# Antibody Side Chains at the Surface of Nuclear Transport Factor 2

The target was nuclear transport factor 2 (nutf2) from *Dictyostelium discoideum*.

Target sequence: MQSVDPQVVGVGKQFVEHYYGIFDSNRAGLTQIYQQQTTLTWEGKFLSGADAIVKHIVELPFQQTNRKINSIDCQQTYQPGIMITVTGTLIIDGEAKNQLKFVQVFNLASNNGSFLLINDFFRLVLD

Starting antibody Fv, with heavy (HC) and light (LC) chains each numbered sequentially: VH: EVQLVQSGAEVKKPGESLKISCKASGYRFTNYWINWVRQMPGKGLEWMGRIYPGWSDTNYAGKFKDQVTISADKSISTAYLQWSSLKASDTAMYYCARHYDVSTGYFDYWGQGTLVTVSS VL: DIQMTQSPSSLSASVGDRVTITCRASQDIRNYLNWYQQKPGKAPKLLIYWASYLQTGVPSRFSGSGSGTDFTFTISSLQPEDIATYYCQQYKNLPYTFGQGTKVEIK

In silico complex, binder last:
Amino acid sequence: MQSVDPQVVGVGKQFVEHYYGIFDSNRAGLTQIYQQQTTLTWEGKFLSGADAIVKHIVELPFQQTNRKINSIDCQQTYQPGIMITVTGTLIIDGEAKNQLKFVQVFNLASNNGSFLLINDFFRLVLD
Amino acid sequence: EVQLVQSGAEVKKPGESLKISCKASGYRFTNYWINWVRQMPGKGLEWMGRIYPGWSDTNYAGKFKDQVTISADKSISTAYLQWSSLKASDTAMYYCARHYDVSTGYFDYWGQGTLVTVSS
Amino acid sequence: DIQMTQSPSSLSASVGDRVTITCRASQDIRNYLNWYQQKPGKAPKLLIYWASYLQTGVPSRFSGSGSGTDFTFTISSLQPEDIATYYCQQYKNLPYTFGQGTKVEIK
């Protein structure tokens, strides 16, 4: 019976925990993650490069997010690398009555024994 | 380094109150669920309930609902399990354990346990 | 509540033996099943998640298989340090539930 390599799942999960740990505590710290070659589509807005991406995220009209993660799915890619899909629920500025469902997709490229974030897609899930 | 450090062993009499703690370090406390698991002497593991400290969302197993209170203080990264009136049948080892996401639902780090002894 | 039934309740085996433990769920839980090891006097330790994924740092002699209602945990070659009680745990539905445990001893 074939399944996803547990090491791929482990790396992907660690990346997600790290990313949201920074985003939800101090999102300016995402400069550690976004690269010159990274692209982000945020609610349909396309952004390229670490400076533009981090500026956009920092300037979002809220102070704090918290999120519950529902699912994390990982697969190895032919690049090679790891494709990660995340679903969950977040709240903005402690407003627990206004829970927002989201999906985010990360594409990590393998680079000399490490992984670099290359593509990022963020969407609120609308009914 | 992720750690969950629980409060020390307790020896109590029936009817007394008790609040035991689970202090988290090495990760963002409000991003993870904290679960409480009971193990009665010589018995298996029983999930009691959990809290998401990010906004204090809780779930309880039916047999423990209204028997204990699960809470957290995010300013000191600490979760609590609390009884208002202990019974001899509450004698057990109590573990805290974290998990990140619902889909994997596994407890990757556990506290060392808190032994609670309730005797007349 | 989903009931988890482990078999056997205990076993004794020699070093080097293949050990097999089964876990049956009272309803379909797909692959939402974990395996934990608890050594005497210690907290449980995650070995396997999603029925078959080996946790980081866990020796490759441990494996898991199955889906739906019937699951198997295997130690391919029992070592002295594997003396422990092993628990399956479902997480498809709340409340999370554990099997009653399987105590593994060396002859």

All structures and effects described here were computed, and none was confirmed by experiment.

## The heavy-chain loops

The first step, HC Arg28Ser, pushed predicted binding sharply downward. In CDR-H1, the arginine had rested against target Asp24 and Ser25 and hydrogen-bonded to the Asp24 backbone. With serine, probably too short to do the same, the antibody could not be placed reliably.

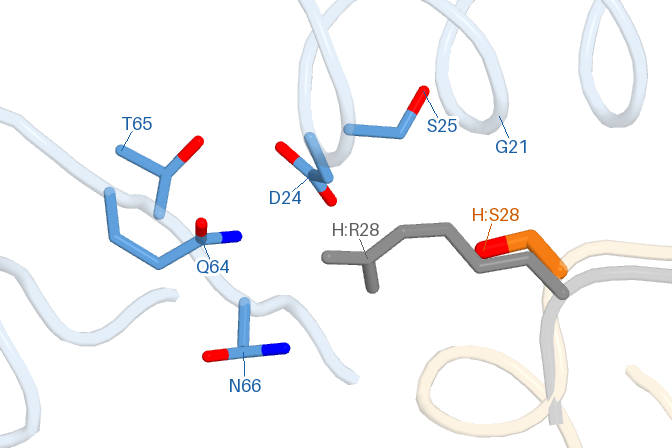
HC Arg28Ser, with the old side chain gray, the new one orange and target residues, including Asp24 and Ser25, blue. Here and below, any dashes link polar atoms that lie close in one sampled model; only those that persist from model to model count as bonds in the text.

Modelling HC Trp55Glu suggested much poorer binding. The CDR-H2 tryptophan had covered target Lys68, Thr89, Ile91, Ala96 and Gln99. Glutamate might have paired with that lysine, but no dependable complex emerged, so the contacts could not show why it failed.

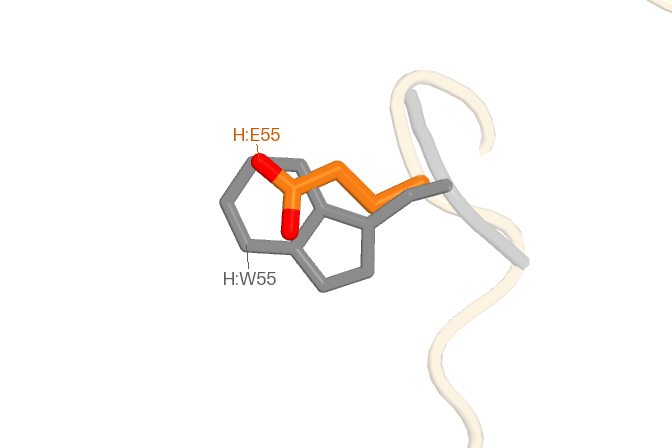
HC Trp55Glu, with the old binder laid onto the new pose.

The computed verdict on HC Tyr100Trp was greatly reduced binding. The CDR-H3 tyrosine had sat between the target's helix residues Lys13 and Glu17 and strand residues Ile69 and Ile72. The variant's placement was uncertain, perhaps because the larger indole did not fit that space.

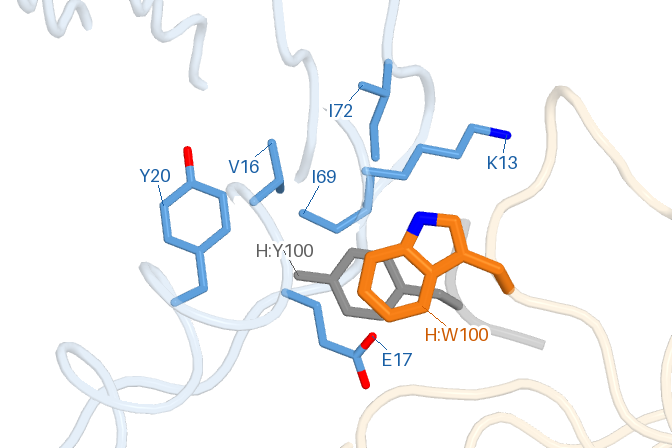
HC Tyr100Trp among target Lys13, Val16, Glu17, Tyr20, Ile69 and Ile72.

HC Tyr52Asp severely weakened predicted binding. The CDR-H2 tyrosine had lain along target Arg67 and Lys68, hydrogen-bonding to their backbone. Aspartate gave no well-defined complex, presumably lacking both the ring's surface and the hydroxyl's reach. The starting design remained the baseline.

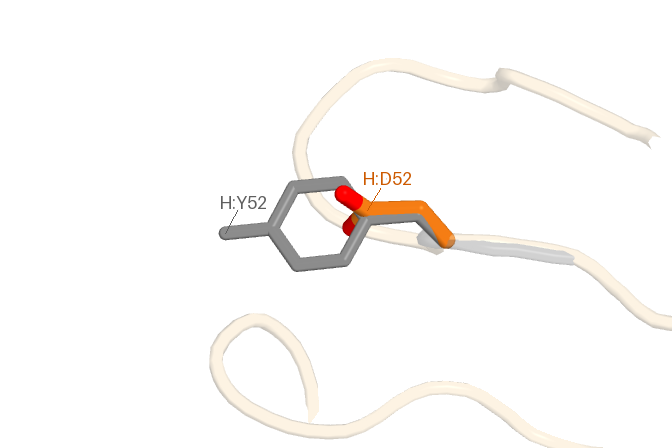
HC Tyr52Asp, with the old binder superimposed on the new pose.

HC Trp55Asp nudged predicted binding slightly upward and entered the baseline. Aspartate gave up the indole's broad coverage but still touched target Ile91, while forming a salt bridge to Lys68 and a hydrogen bond to Gln99. Elsewhere, HC Asn31 gained hydrogen bonds to target Asp24 and Asn66, and HC Tyr52 lost its bond to the target Lys68 backbone. Since glutamate had failed here, charge alone was insufficient; the shorter side chain probably positioned its carboxylate better.

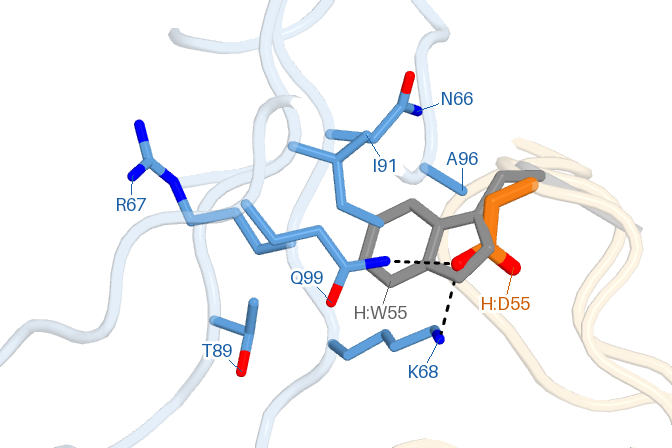
HC Trp55Asp beside target Lys68, Thr89, Ile91, Ala96 and Gln99.

## CDR-H3 between helix and strand

Modelling HC Thr104Phe suggested essentially unchanged binding, and the baseline kept threonine. A hydrogen bond to target Lys13 gave way to nonpolar contact with Val9 and Ile72, while HC Asp55 lost its bond to target Gln99. The gains and losses may have cancelled.

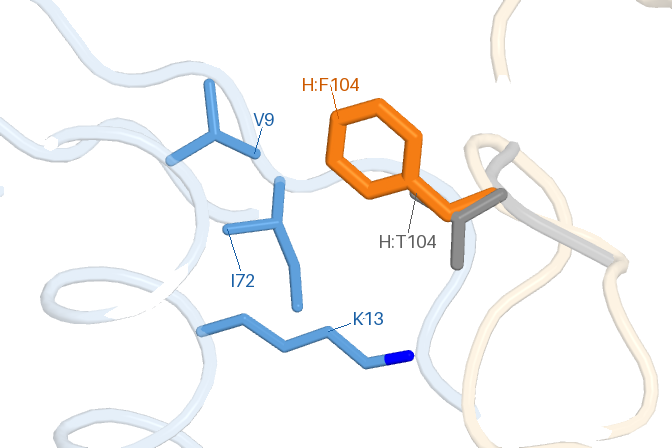
HC Thr104Phe near target Val9, Lys13 and Ile72.

For HC Ser103Lys, the predicted verdict was reduced binding. The main-chain hydrogen bond to target Asn70 survived, but the residue now leaned on Asn70 instead of Ser71. HC Asp101 also lost its salt bridge to target Lys13 and its contact with Ile72, suggesting that the long, positive side chain disturbed the loop.

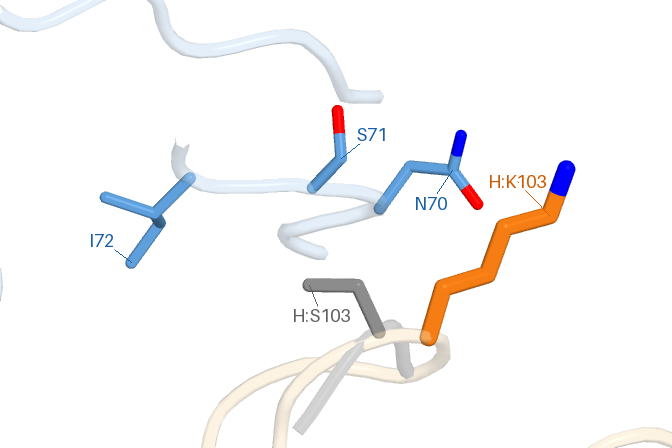
HC Ser103Lys alongside target Asn70, Ser71 and Ile72.

HC Asp101Phe greatly weakened modelled binding. Aspartate had paired with target Lys13 while touching Ile69 and Ile72. Phenylalanine might have suited the isoleucines, but it yielded no reliable arrangement. The lost charge, the added bulk or both could have been responsible.

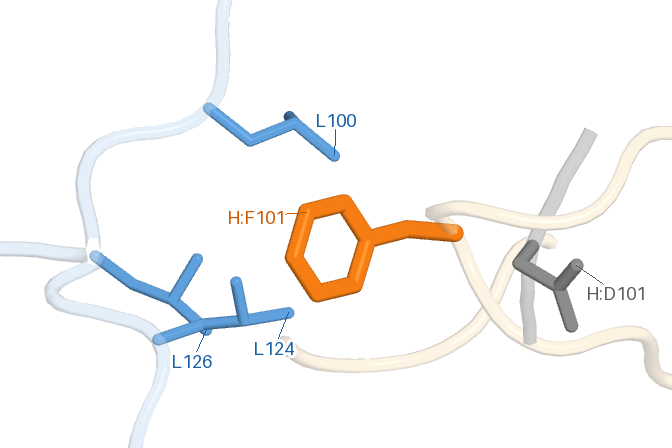
HC Asp101Phe, with the old binder laid onto the new pose and target Leu100, Leu124 and Leu126 drawn.

The next step, HC Thr104Trp, pushed computed binding upward and was carried forward. Tryptophan gave up threonine's bond to target Lys13, settled against Val9 and hydrogen-bonded to the Ile72 backbone. Phenylalanine had also reached target Val9, without benefit, so the advantage plausibly came from the indole NH, a donor that a phenyl ring lacks.

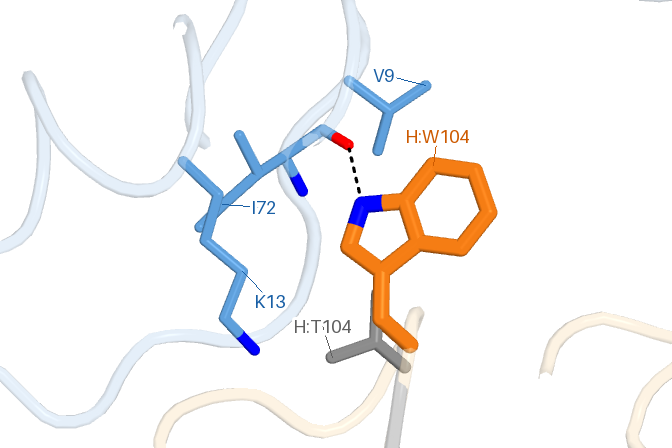
HC Thr104Trp near target Val9, Lys13 and Ile72.

Modelling HC Tyr106Ser suggested far poorer binding. The tyrosine had lain against target Lys13, and without it the antibody's position became uncertain. An aromatic ring can support the hydrocarbon stem of a lysine, a role for which serine was probably too small.

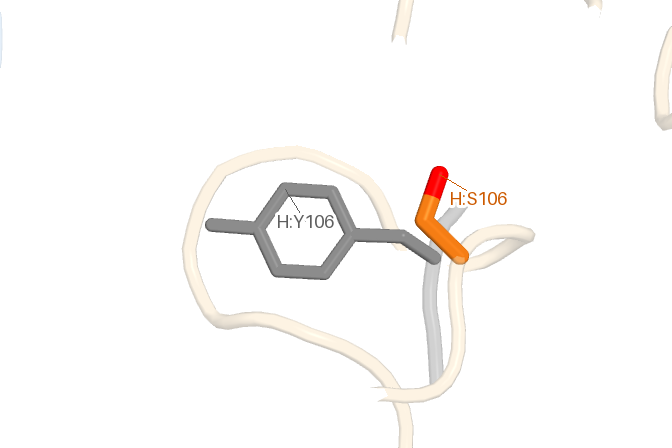
HC Tyr106Ser, with the old binder overlaid on the new pose.

## The light chain and the neighbouring CDR-H3

The computed verdict on LC Tyr49Asn was reduced binding. This framework tyrosine had touched target Val9, whereas the smaller, polar asparagine made no lasting contact. New hydrogen bonds from HC Arg28 and Thr30 to target Thr65 and Asn66, respectively, apparently did not repay the lost nonpolar packing.

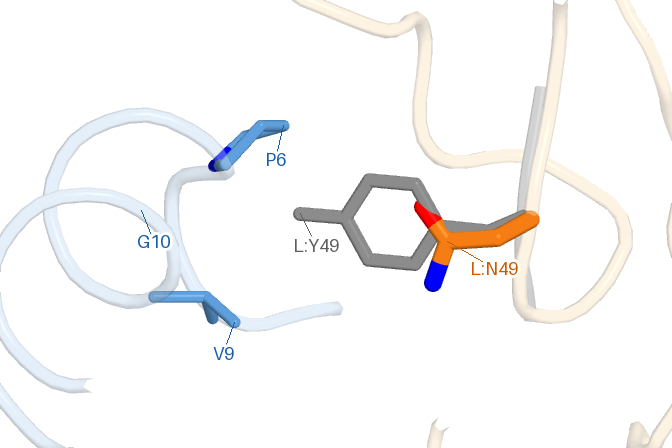
LC Tyr49Asn with target Pro6, Val9 and Gly10.

HC Val102Glu improved predicted binding and joined the baseline. Like valine, glutamate rested against target Asn70 and made main-chain hydrogen bonds with Ile69 and Asn70. No new salt bridge appeared, and HC Asn31 lost its bond to target Asn66, so the contacts did not explain the gain.

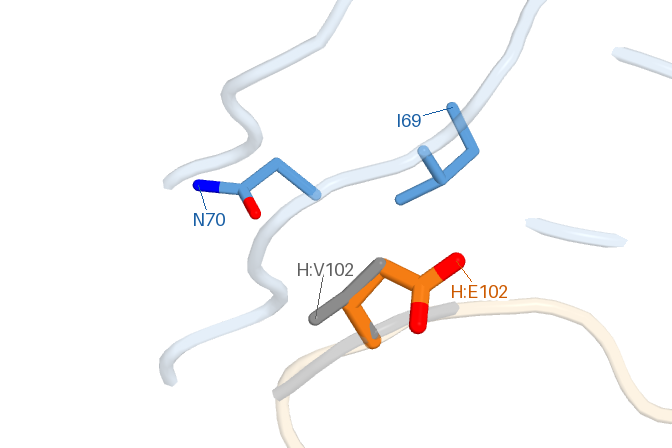
HC Val102Glu beside target Ile69 and Asn70.

LC Tyr53Glu drove predicted binding steeply downward. The CDR-L2 tyrosine had covered target Ser3, Pro6 and Val9 and hydrogen-bonded to the Val4 backbone. Glutamate managed only a hydrogen bond to target Ser3, and several HC contacts shifted. A carboxylate was probably a poor match for the nonpolar proline and valine.

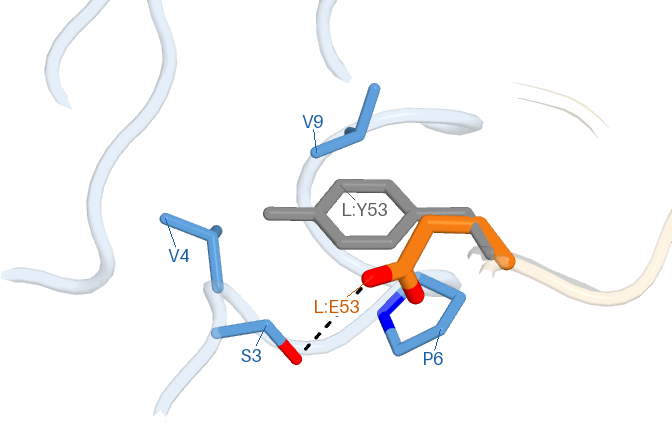
LC Tyr53Glu with target Ser3, Val4, Pro6 and Val9.

Modelling HC Tyr100Arg suggested much poorer binding. Arginine formed a salt bridge with target Glu17 and a hydrogen bond to the Arg67 backbone. However, of the tyrosine's packing against target Lys13, Val16, Glu17, Ile69 and Ile72, only that with Ile69 remained, and HC Glu102 lost its main-chain bond to the same residue. Together with the tryptophan substitution, this implied that close fit mattered more here than added charge or size.

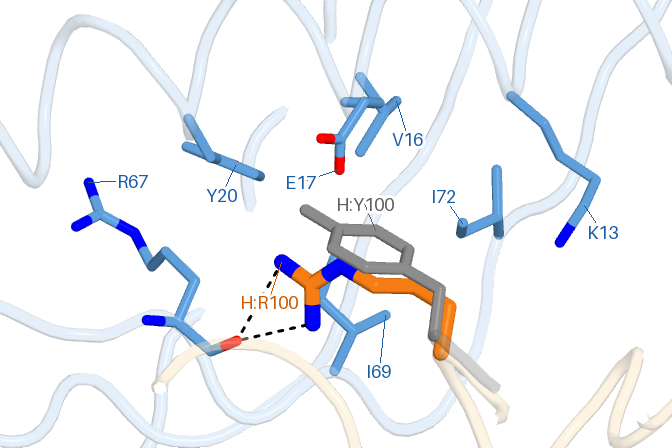
HC Tyr100Arg among target Lys13, Val16, Glu17, Arg67, Ile69 and Ile72.

## The interface as a whole

The best design carried HC Trp55Asp/Val102Glu/Thr104Trp and was predicted to bind far better than the start, with a confidently modelled interface.

Final sequence: VH: EVQLVQSGAEVKKPGESLKISCKASGYRFTNYWINWVRQMPGKGLEWMGRIYPGDSDTNYAGKFKDQVTISADKSISTAYLQWSSLKASDTAMYYCARHYDESWGYFDYWGQGTLVTVSS VL: DIQMTQSPSSLSASVGDRVTITCRASQDIRNYLNWYQQKPGKAPKLLIYWASYLQTGVPSRFSGSGSGTDFTFTISSLQPEDIATYYCQQYKNLPYTFGQGTKVEIK

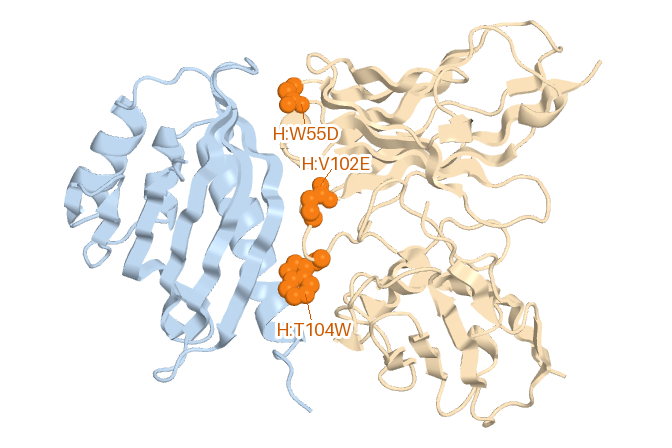
The final complex, with the target pale blue, the binder pale orange and side chains that differ from the start as orange spheres.

The predictions favored aromatic coverage of the target's first helix: HC Tyr100 between helix and strand, HC Tyr106 against Lys13, and LC Tyr49 and Tyr53 around Val9. At HC 104 they preferred tryptophan, which combined packing with a hydrogen bond to the target backbone.

They also favored short acidic side chains at the target's lysines, with HC Asp55 facing Lys68 and HC Asp101 facing Lys13. The target backbone was engaged by HC Arg28 at Asp24, HC Tyr52 at Arg67, and the main chain of HC Glu102 and Ser103 around Asn70.

They disfavored shrinking the contact tyrosines or HC Arg28, and placing glutamate at HC 55 or LC 53, tryptophan or arginine at HC 100, phenylalanine at HC 101, or lysine at HC 103. A new salt bridge appeared to help only when the side chain also fitted its site.